# Mutating a minibinder against a mycobacterial zinc-binding dehydrogenase family protein

The target was a *Mycobacterium* protein of the zinc-binding dehydrogenase family, possibly a single domain of it: MTAVPAGWALDTAAGVPLVFLTAFYGLSDLAGVRAGQKVLVHAAAGGVGMAAVQLARRWGLEVFATASRGKWDTLRAMGFDDDHIGDSRTLEFEEKFRQTTGGAGVDVVLNSLAGEFADASLRLLSPGGRFIEMGKTDIRDPQTIAEQYRGTGYRAFDLIEAGPDRIAQMLTELMTMFAAGALQPLPAKTFDVRRARQAYRFVSQARHIGKVVLTLSESDGLAGGTVVITGGTGMAGAVTARHVVSRHRAAHVMLVSRSGGRAHGISELADQLRDAGAGVSVVACDVADRDAVAALLAQVPPQYPLRGCFMPPGFSMTG

The starting design was a 65-residue minibinder: SLERVRRRVRLFRERADVVRDYVGEQQGAEPEMDITFKEKDGYLLMRADIRVNGVRVVVHGVAEL

A model of the two together, with the target as the first chain:
């Protein structure tokens, strides 16, 4: 709902608005899709891919999908018949989809594959088709592509280029579609926020179907209170701090480390938390010292009573 | 190593005791505290649930296994 501030790190690790915005912009604004057109969505079991499939179907497109074979049951559950599913690990989709389209090929490719897979996709496009590049590792020259592939419109993009006004418009349309039941949330793999490194590793290995969500199980009741985060200047501590403010409405966060205000990146983190509406205290404390911890707790502001303490994996604490 | 995990558990218990004592002082009554552990995907998740007079404070910890 939903103005679009840039503070979407962990709160938007739920990922639903971002992947739908990316697919919306690519299909609507860049490819100019119209009902009756054929679209090829690579990696259709991923977050952007699943969002693209839903939007494309809502807009009356015939959708072709690729994914690794281990994900094909997911595509079938999304309503694809076998004639519209291809293996993202071989080039067989080119001839298969040419046959399914009666030789015509597709009108739009939403691409995240590289190398010869991009080449096969370009060959599958009908004359004047649109190739929307979401990948970062094999960006081509648009003029060269147009010359080599019968006038194909090649466009790489980053969603940020759409600007805040257009992003807000697209969000409003998306939220209307979600409220009407025309779009469904994506399936999610959840990780406890204390395991943020594991979640980022999981995503970096491209093992997920849908999106990855960081949660904080069994931590209800943080709203309006102080949350103390020891080791709060390391990556796991910063992730935890942002999460408890954005998702659990902690009113005040105490970021505790041996370095206190000298910790790398602490001013930026504190500013982010304050922009999200929380008070922030930064305290130098050796949490191995029991009396130092007791003194730290005495600094909890009475108007924001203590509600939680977090001890993430060792990173900013000695031993 | 097992010794590292044991040290992390001991530290967690000690800090939970400090938090429990603080909450008890704030509330003027002795809190109940339940400590639970859950092993998941190479991590030990640790939780101390401190309750007194309708107030609840939770201490969270983690150790790599």
């Amino acid at each position: 709902m939903t103005a679009v501030p840039a503070g979407w790190a962990l709160d938007t690790a739920a990922g639903v608005p971002l992947v739908f915005l990316t697919a919306f912009y690519g299909l609507s604004d860049l490819a100019g899709v119209r009902a009756g057109q054929k679209v090829l969505v690579h990696a259709a079991a991923g977050g952007v891919g699943m969002a693209a499939v839903q939007l494309a179907r809502r807009w009356g497109l015939e959708v072709f999908a690729t994914a690794s074979r281990g994900k094909w049951d997911t595509l079938r559950a999304m309503g694809f018949d076998d004639d519209h599913i291809g293996d993202s690990r071989t080039l067989e989709f080119e001839e298969k989809f040419r046959q399914t389209t009666g030789g015509a090929g597709v009108d739009v490719v939403l691409n995240s594959l590289a190398g010869e897979f991009a080449d096969a996709s370009l060959r599958l496009l009908s004359p004047g088709g649109r190739f929307i590049e979401m990948g970062k590792t094999d960006i081509r020259d648009p003029q060269t592509i147009a010359e080599q592939y019968r006038g194909t419109g090649y466009r790489a993009f980053d969603l940020i280029e759409a600007g805040p006004d257009r992003i807000a418009q697209m969000l409003t349309e998306l939220m209307t579609m979600f409220a009407a039941g025309a779009l469904q949330p994506l399936p999610a793999k959840t990780f406890d926020v204390r395991r943020a490194r594991q979640a980022y590793r999981f995503v970096s290995q491209a093992r997920h179907i849908g999106k990855v969500v960081l949660t904080l199980s069994e931590s209800d009741g943080l709203a309006g209170g102080t949350v103390v985060i020891t080791g709060g200047t390391g990556m796991a501590g910063a992730v935890t701090a942002r999460h408890v403010v954005s998702r659990h409405r902690a009113a005040h966060v105490m970021l505790v480390s041996r370095s206190g205000g000298r910790a790398h990146g602490i001013s930026e983190l504190a500013d982010q938390l304050r922009d999200a509406g929380a008070g922030v205290s930064v305290v130098a404390c050796d949490v191995a010292d029991r009396d130092a911890v007791a003194a730290l707790l005495a600094q909890v502001p009475p108007q924001y009573p203590l509600r939680g303490c977090f001890m993430p994996p060792g990173f900013s604490m000695t031993g | 190593s097992l010794e590292r995990v044991r040290r992390r558990v001991r530290l967690f218990r000690e800090r939970a005791d400090v938090v429990r004592d603080y909450v008890g002082e704030q509330q003027g009554a002795e809190p109940e505290m339940d400590i639970t552990f859950k092993e998941k995907d190479g991590y030990l998740l640790m939780r101390a649930d401190i309750r007194v007079n309708g107030v609840r404070v939770v201490v969270h910890g983690v150790a790599e296994l």

The binder's third strand ran alongside the target's Arg307 to Met311, pairing with that stretch through backbone hydrogen bonds. Its helix lay across an adjoining, largely nonpolar surface that included the target's Val287, Val293, Leu297 and Leu306. The rest of its sheet faced a more polar region around the target's Arg194, Arg195 and Gln198.

All structures and outcomes here were predicted by computer, and none was measured. Each trial made one mutation in the binder and was compared with the baseline, the best design up to that point.

## Trial 1: Tyr22→Leu

With Tyr22→Leu in the binder's helix, the modelled interaction got much weaker. The tyrosine had rested against the target's Leu297 and Leu306 and hydrogen-bonded to the backbone of Leu297. The mutant could not be placed reliably on the target. Leucine preserves hydrophobicity but lacks the ring's reach and the hydroxyl, and either loss may have mattered. The baseline kept Tyr22.

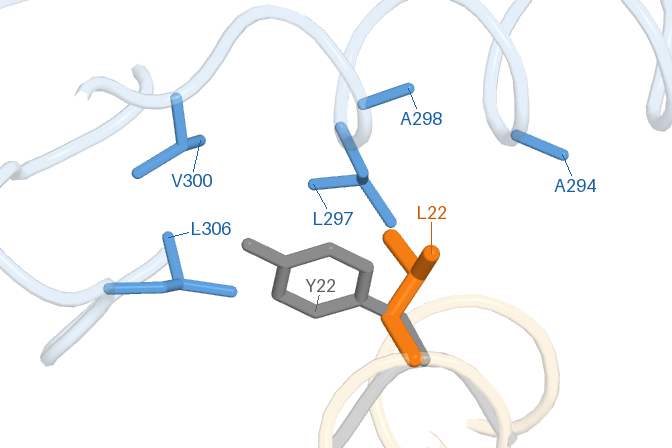
Tyr22→Leu overlaid on the baseline pose near the target's Leu297 and Leu306, with the old side chain gray, the new one orange and target residues blue. Each close-up shows one of several predicted models, with close polar atoms joined by dashes; only those that persist from model to model count as bonds in the text.

## Trial 2: Val57→Trp

The predicted effect of Val57→Trp, in the third strand, was strongly negative. Valine had sat against the target's Leu306 and Arg307, where the strand pairing began, and with tryptophan no dependable binding mode emerged. An indole may simply have been too bulky to fit between the chains. Valine stayed.

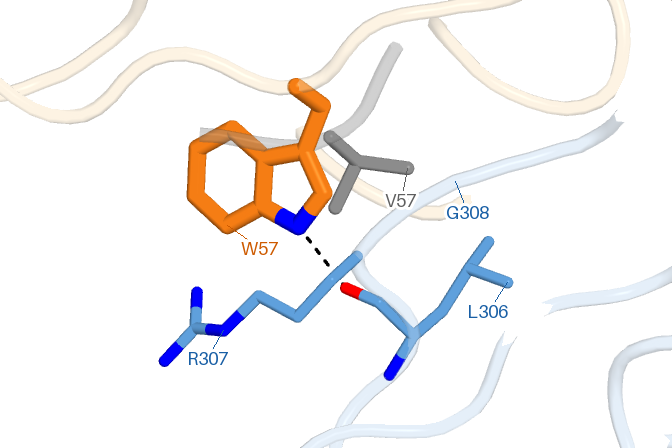
Val57→Trp beside the target's Leu306, Arg307 and Gly308.

## Trial 3: Val19→Asp

Val19→Asp made the modelled interface deteriorate sharply. This helix valine had touched the target's Cys309, and the aspartate variant had no well-defined position on the target. Burying a carboxylate in nonpolar surroundings costs hydration energy, which probably explained the result. The mutation was dropped.

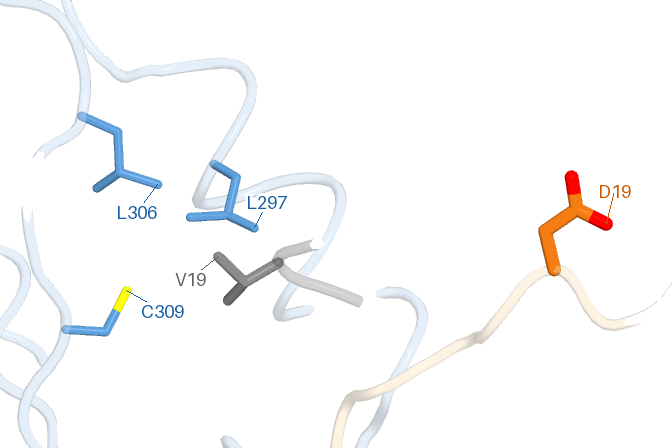
Val19→Asp overlaid on the baseline pose, with the target's Leu297, Leu306 and Cys309.

## Trial 4: Arg56→His

Arg56→His left the modelled interaction about the same. At this third-strand position, both side chains only grazed the target's Arg307. A salt bridge appeared elsewhere, between the binder's Lys38 and the target's Glu218, without any evident benefit. The baseline was unchanged.

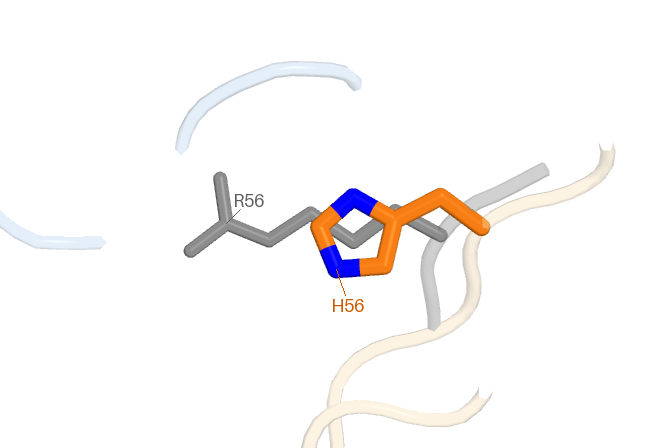
Arg56→His, with no target residue close enough to be drawn.

## Trial 5: Val57→Gln

After Val57→Gln, the modelled interaction was far weaker. Valine's fit against the target's Leu306 and Arg307 gave way to an uncertain complex. Glutamine is smaller than tryptophan, so bulk alone seemed an incomplete explanation: a flexible, polar side chain apparently suited this spot no better. Valine was retained.

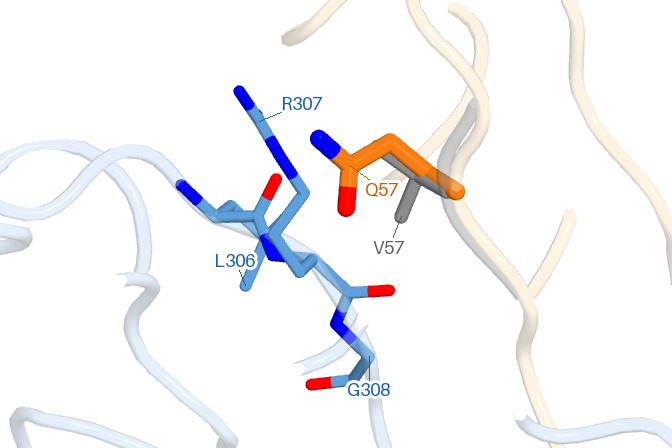
Val57→Gln overlaid on the baseline pose, next to the target's Leu306, Arg307 and Gly308.

## Trial 6: Val57→Asp

Val57→Asp had a severely negative predicted effect and was discarded. Although aspartate is close to valine in size and the target's Arg307 was nearby, no convincing pose was found. Taken together, the replacements at this position suggested a need for valine's combination of properties: compact, nonpolar and β-branched, a shape that favors strands.

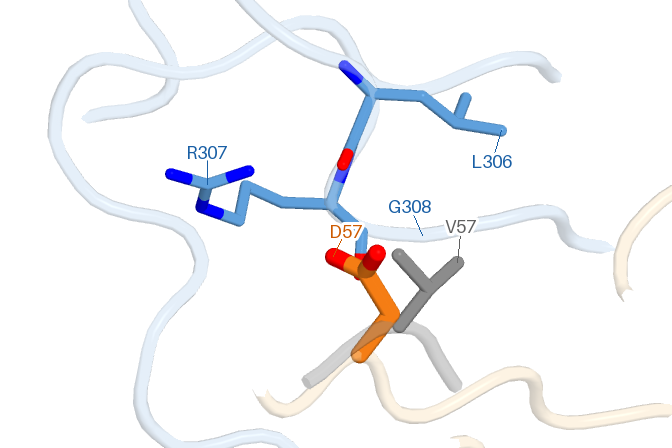
Val57→Asp overlaid on the baseline pose, alongside the target's Leu306, Arg307 and Gly308.

## Trial 7: Lys40→Glu

With Lys40→Glu, in the first strand, the modelled interface improved. Lysine had placed a positive charge close to the target's Arg195, whereas glutamate formed a salt bridge with it. The binder's Leu45 also picked up the target's Asp192, while its Val19 lost touch with Cys309 on the target. Turning repulsion into attraction was the likeliest source of the gain, and this design became the baseline.

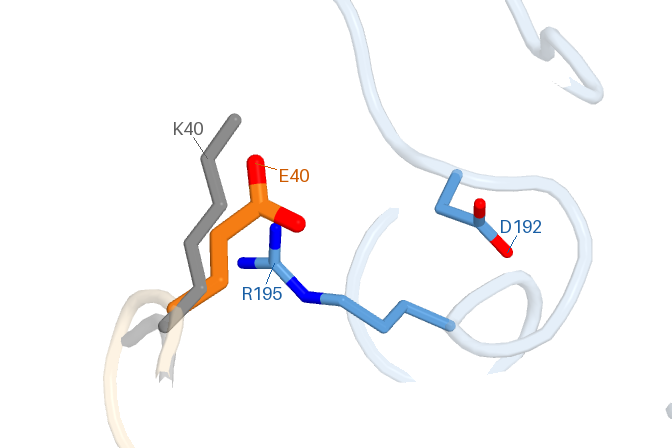
Lys40→Glu with the target's Asp192 and Arg195.

## Trial 8: Tyr43→Phe

Tyr43→Phe, in the second strand, made the modelled interaction stronger. Tyrosine had leaned on the target's Arg195 and Gln198, but the binder now shifted and phenylalanine settled against the target's His208. The binder's Glu40 and Asp41 gave up their salt bridges to Arg195. In exchange, its Phe12 reached the target's Met311 and its Asp21 paired with the target's Arg290.

Removing the hydroxyl may have made the ring easier to bury against histidine, though the benefit could equally have come from the wider rearrangement. Phe43 was carried forward.

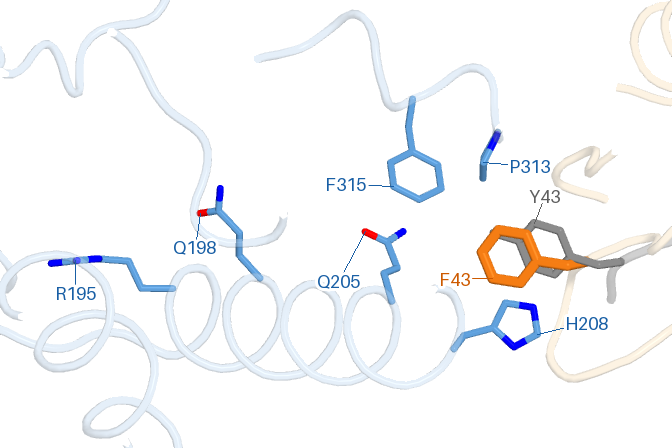
Tyr43→Phe among target residues including Arg195, Gln198 and His208.

## Trial 9: Arg47→Lys

The modelled interface deteriorated with Arg47→Lys, also in the second strand. Arginine had only brushed the target's Ser219, while lysine made a salt bridge with the target's Glu218. The binder moved again: its Glu40 and Asp41 returned to the target's Arg195, and its Phe43 left His208 for Gln198.

More salt bridges thus accompanied a poorer prediction, perhaps because the arrangement reached in the previous trial had been partly undone. The baseline kept Arg47.

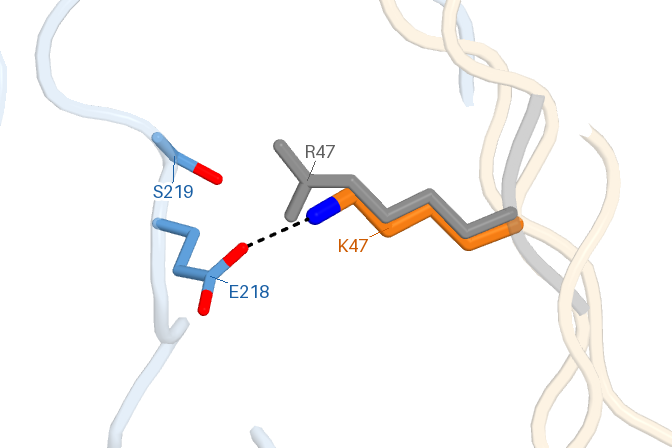
Arg47→Lys near the target's Glu218 and Ser219.

## Trial 10: Arg15→Phe

Arg15→Phe, in the helix, made the modelled interaction much stronger. Arginine had lain against the target's Val287 and Met311, hydrogen-bonding to the Val287 backbone. Phenylalanine gave up that bond but kept both neighbors and added the target's Thr230, Val293 and Cys309. The binder's Leu11 also came against Val287.

This mostly hydrophobic pocket was plausibly better filled by an aromatic ring than by a charged side chain. The gain came despite losing the salt bridge from the binder's Asp21 to the target's Arg290, and the backbone bond from the binder's Val58 to the target's Arg307. The mutant became the baseline.

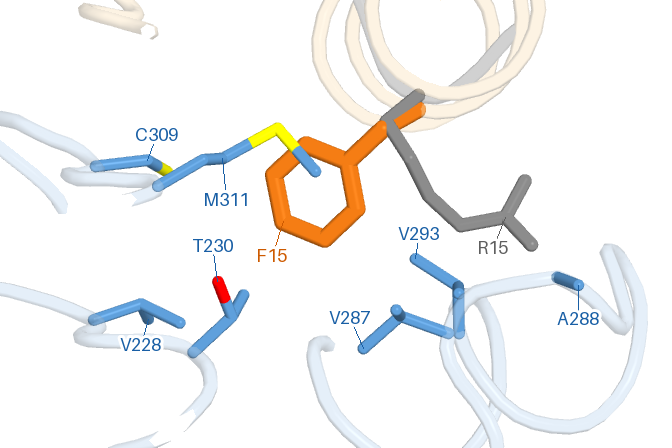
Arg15→Phe surrounded by target residues including Thr230, Val287, Val293, Cys309 and Met311.

## Trial 11: Glu32→Val

For Glu32→Val, the predicted effect was strongly negative. This first-strand glutamate had made no consistent contact with the target, yet the mutant could not be docked with any certainty. The contacts did not explain this, and an effect on the binder's own fold was only a possibility. Glu32 stayed.

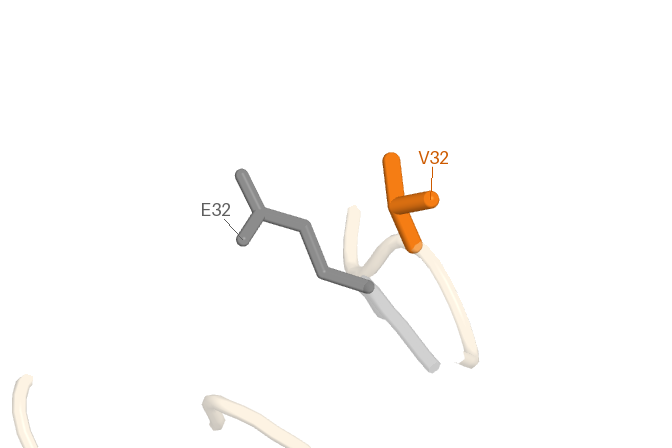
Glu32→Val overlaid on the baseline pose, with no target residue near enough to be shown.

## Trial 12: Val58→Pro

Val58→Pro, in the third strand, had an essentially neutral predicted effect. Proline kept the backbone hydrogen bond to the target's Cys309 and added contact with its Gly308, while the binder's Asp21 regained the target's Arg290.

Proline often disrupts a sheet because it has no amide hydrogen, but its carbonyl can still accept a bond. It may have been tolerated because this position's other backbone bond, to Arg307, was already gone. The baseline retained valine.

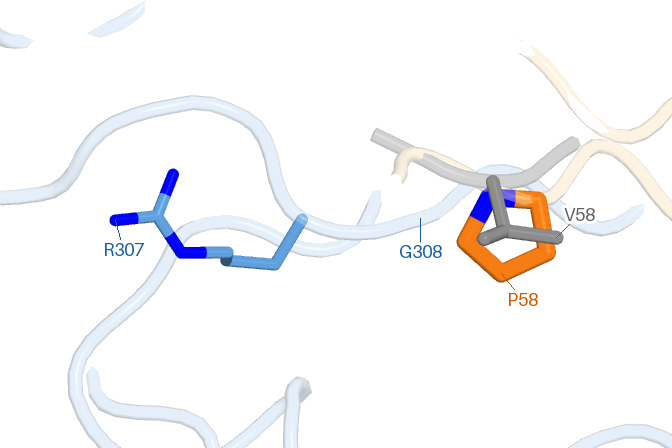
Val58→Pro beside the target's Arg307 and Gly308.

## Trial 13: Glu40→Lys

Glu40→Lys restored the original residue, and the modelled interaction got far weaker. By this stage, the glutamate lay against the target's Lys211 and formed a salt bridge with it. The lysine variant had no trustworthy pose, consistent with repulsion between like charges. Since the starting design had managed with lysine, the cost evidently depended on the rest of the binder and its placement. Glu40 was kept.

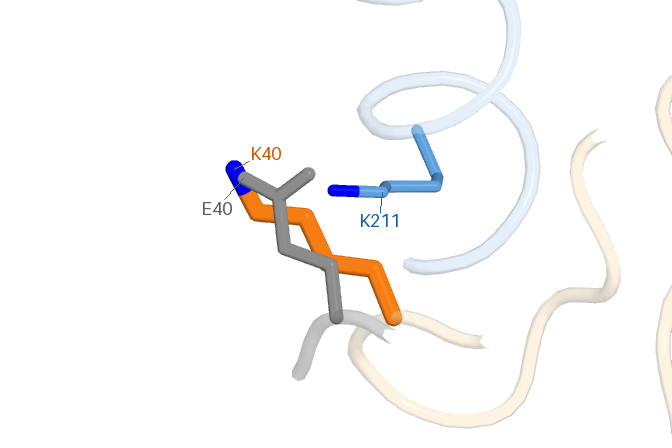
Glu40→Lys overlaid on the baseline pose, with the target's Lys211.

## Trial 14: Arg8→Leu

Arg8→Leu, early in the helix, made little difference to the modelled interface. Arginine had skimmed the target's Met311, Pro312 and Pro313, and leucine made no lasting contact. The position seemed too peripheral for added hydrophobicity to help, and the mutation was not adopted.

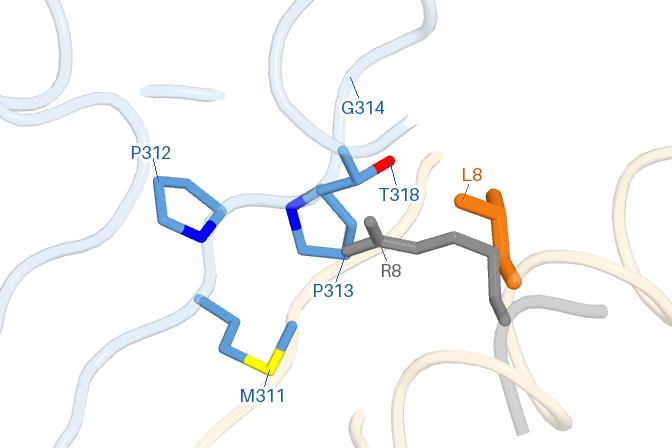
Arg8→Leu with target residues including Met311, Pro312 and Pro313.

## Trial 15: Glu14→Ile

With Glu14→Ile, also in the helix, the modelled interaction stayed much as it was. Glutamate had made only glancing contact with the target's Ala288 and Arg290. Isoleucine rested more fully on Arg290, but the binder's Leu11 lost the target's Val287, so the changes may have cancelled. The baseline stood.

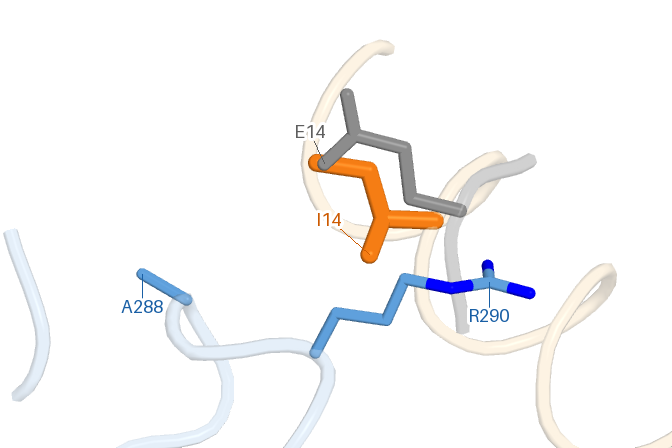
Glu14→Ile next to the target's Ala288 and Arg290.

## The final design

The best design was that of trial 10, carrying Arg15→Phe + Lys40→Glu + Tyr43→Phe. Its modelled interaction was much stronger than that of the starting design, and its interface was predicted with confidence.

Its sequence was: SLERVRRRVRLFREFADVVRDYVGEQQGAEPEMDITFKEEDGFLLMRADIRVNGVRVVVHGVAEL

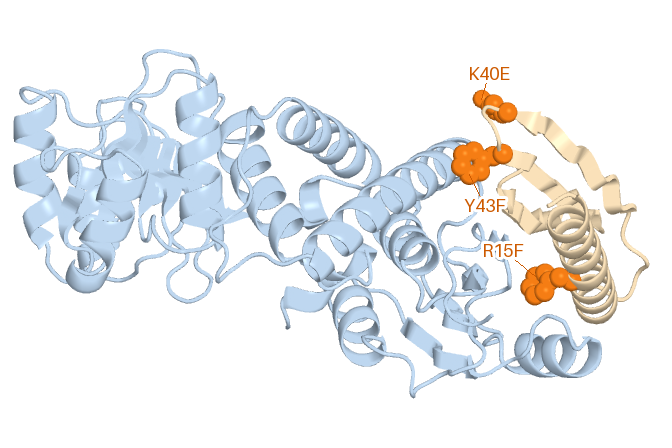
The whole final complex, with the target pale blue, the binder pale orange and the side chains that differ from the start as orange spheres.

## What this target wants from a binder

The predictions favored a nonpolar helix face, with the binder's Phe15 in the pocket lined by the target's Thr230, Val287, Val293, Cys309 and Met311. Beside it, binder position 19 preferred valine to aspartate, and position 22 preferred tyrosine to leucine over the target's Leu297 and Leu306. The binder's Leu11 and Val18 completed this face but were never varied.

They also favored a strand paired with the target's Cys309 and Met311, through the backbone of binder residues 58, 60 and 62. Position 57 did best with a small, nonpolar valine. On the polar flank, the preference was for an acidic side chain at binder position 40, which joined Asp41 in pairing with the target's Lys211, and for phenylalanine at 43 against the target's His208.

The changes predicted to be worth avoiding were bulk or polarity at 57, an acid at 19, a positive charge at 40, lysine at 47 and, for unclear reasons, valine at 32. The mutations tried at 8, 14, 56 and 58 offered no clear advantage, and an extra salt bridge did not by itself signal stronger predicted binding.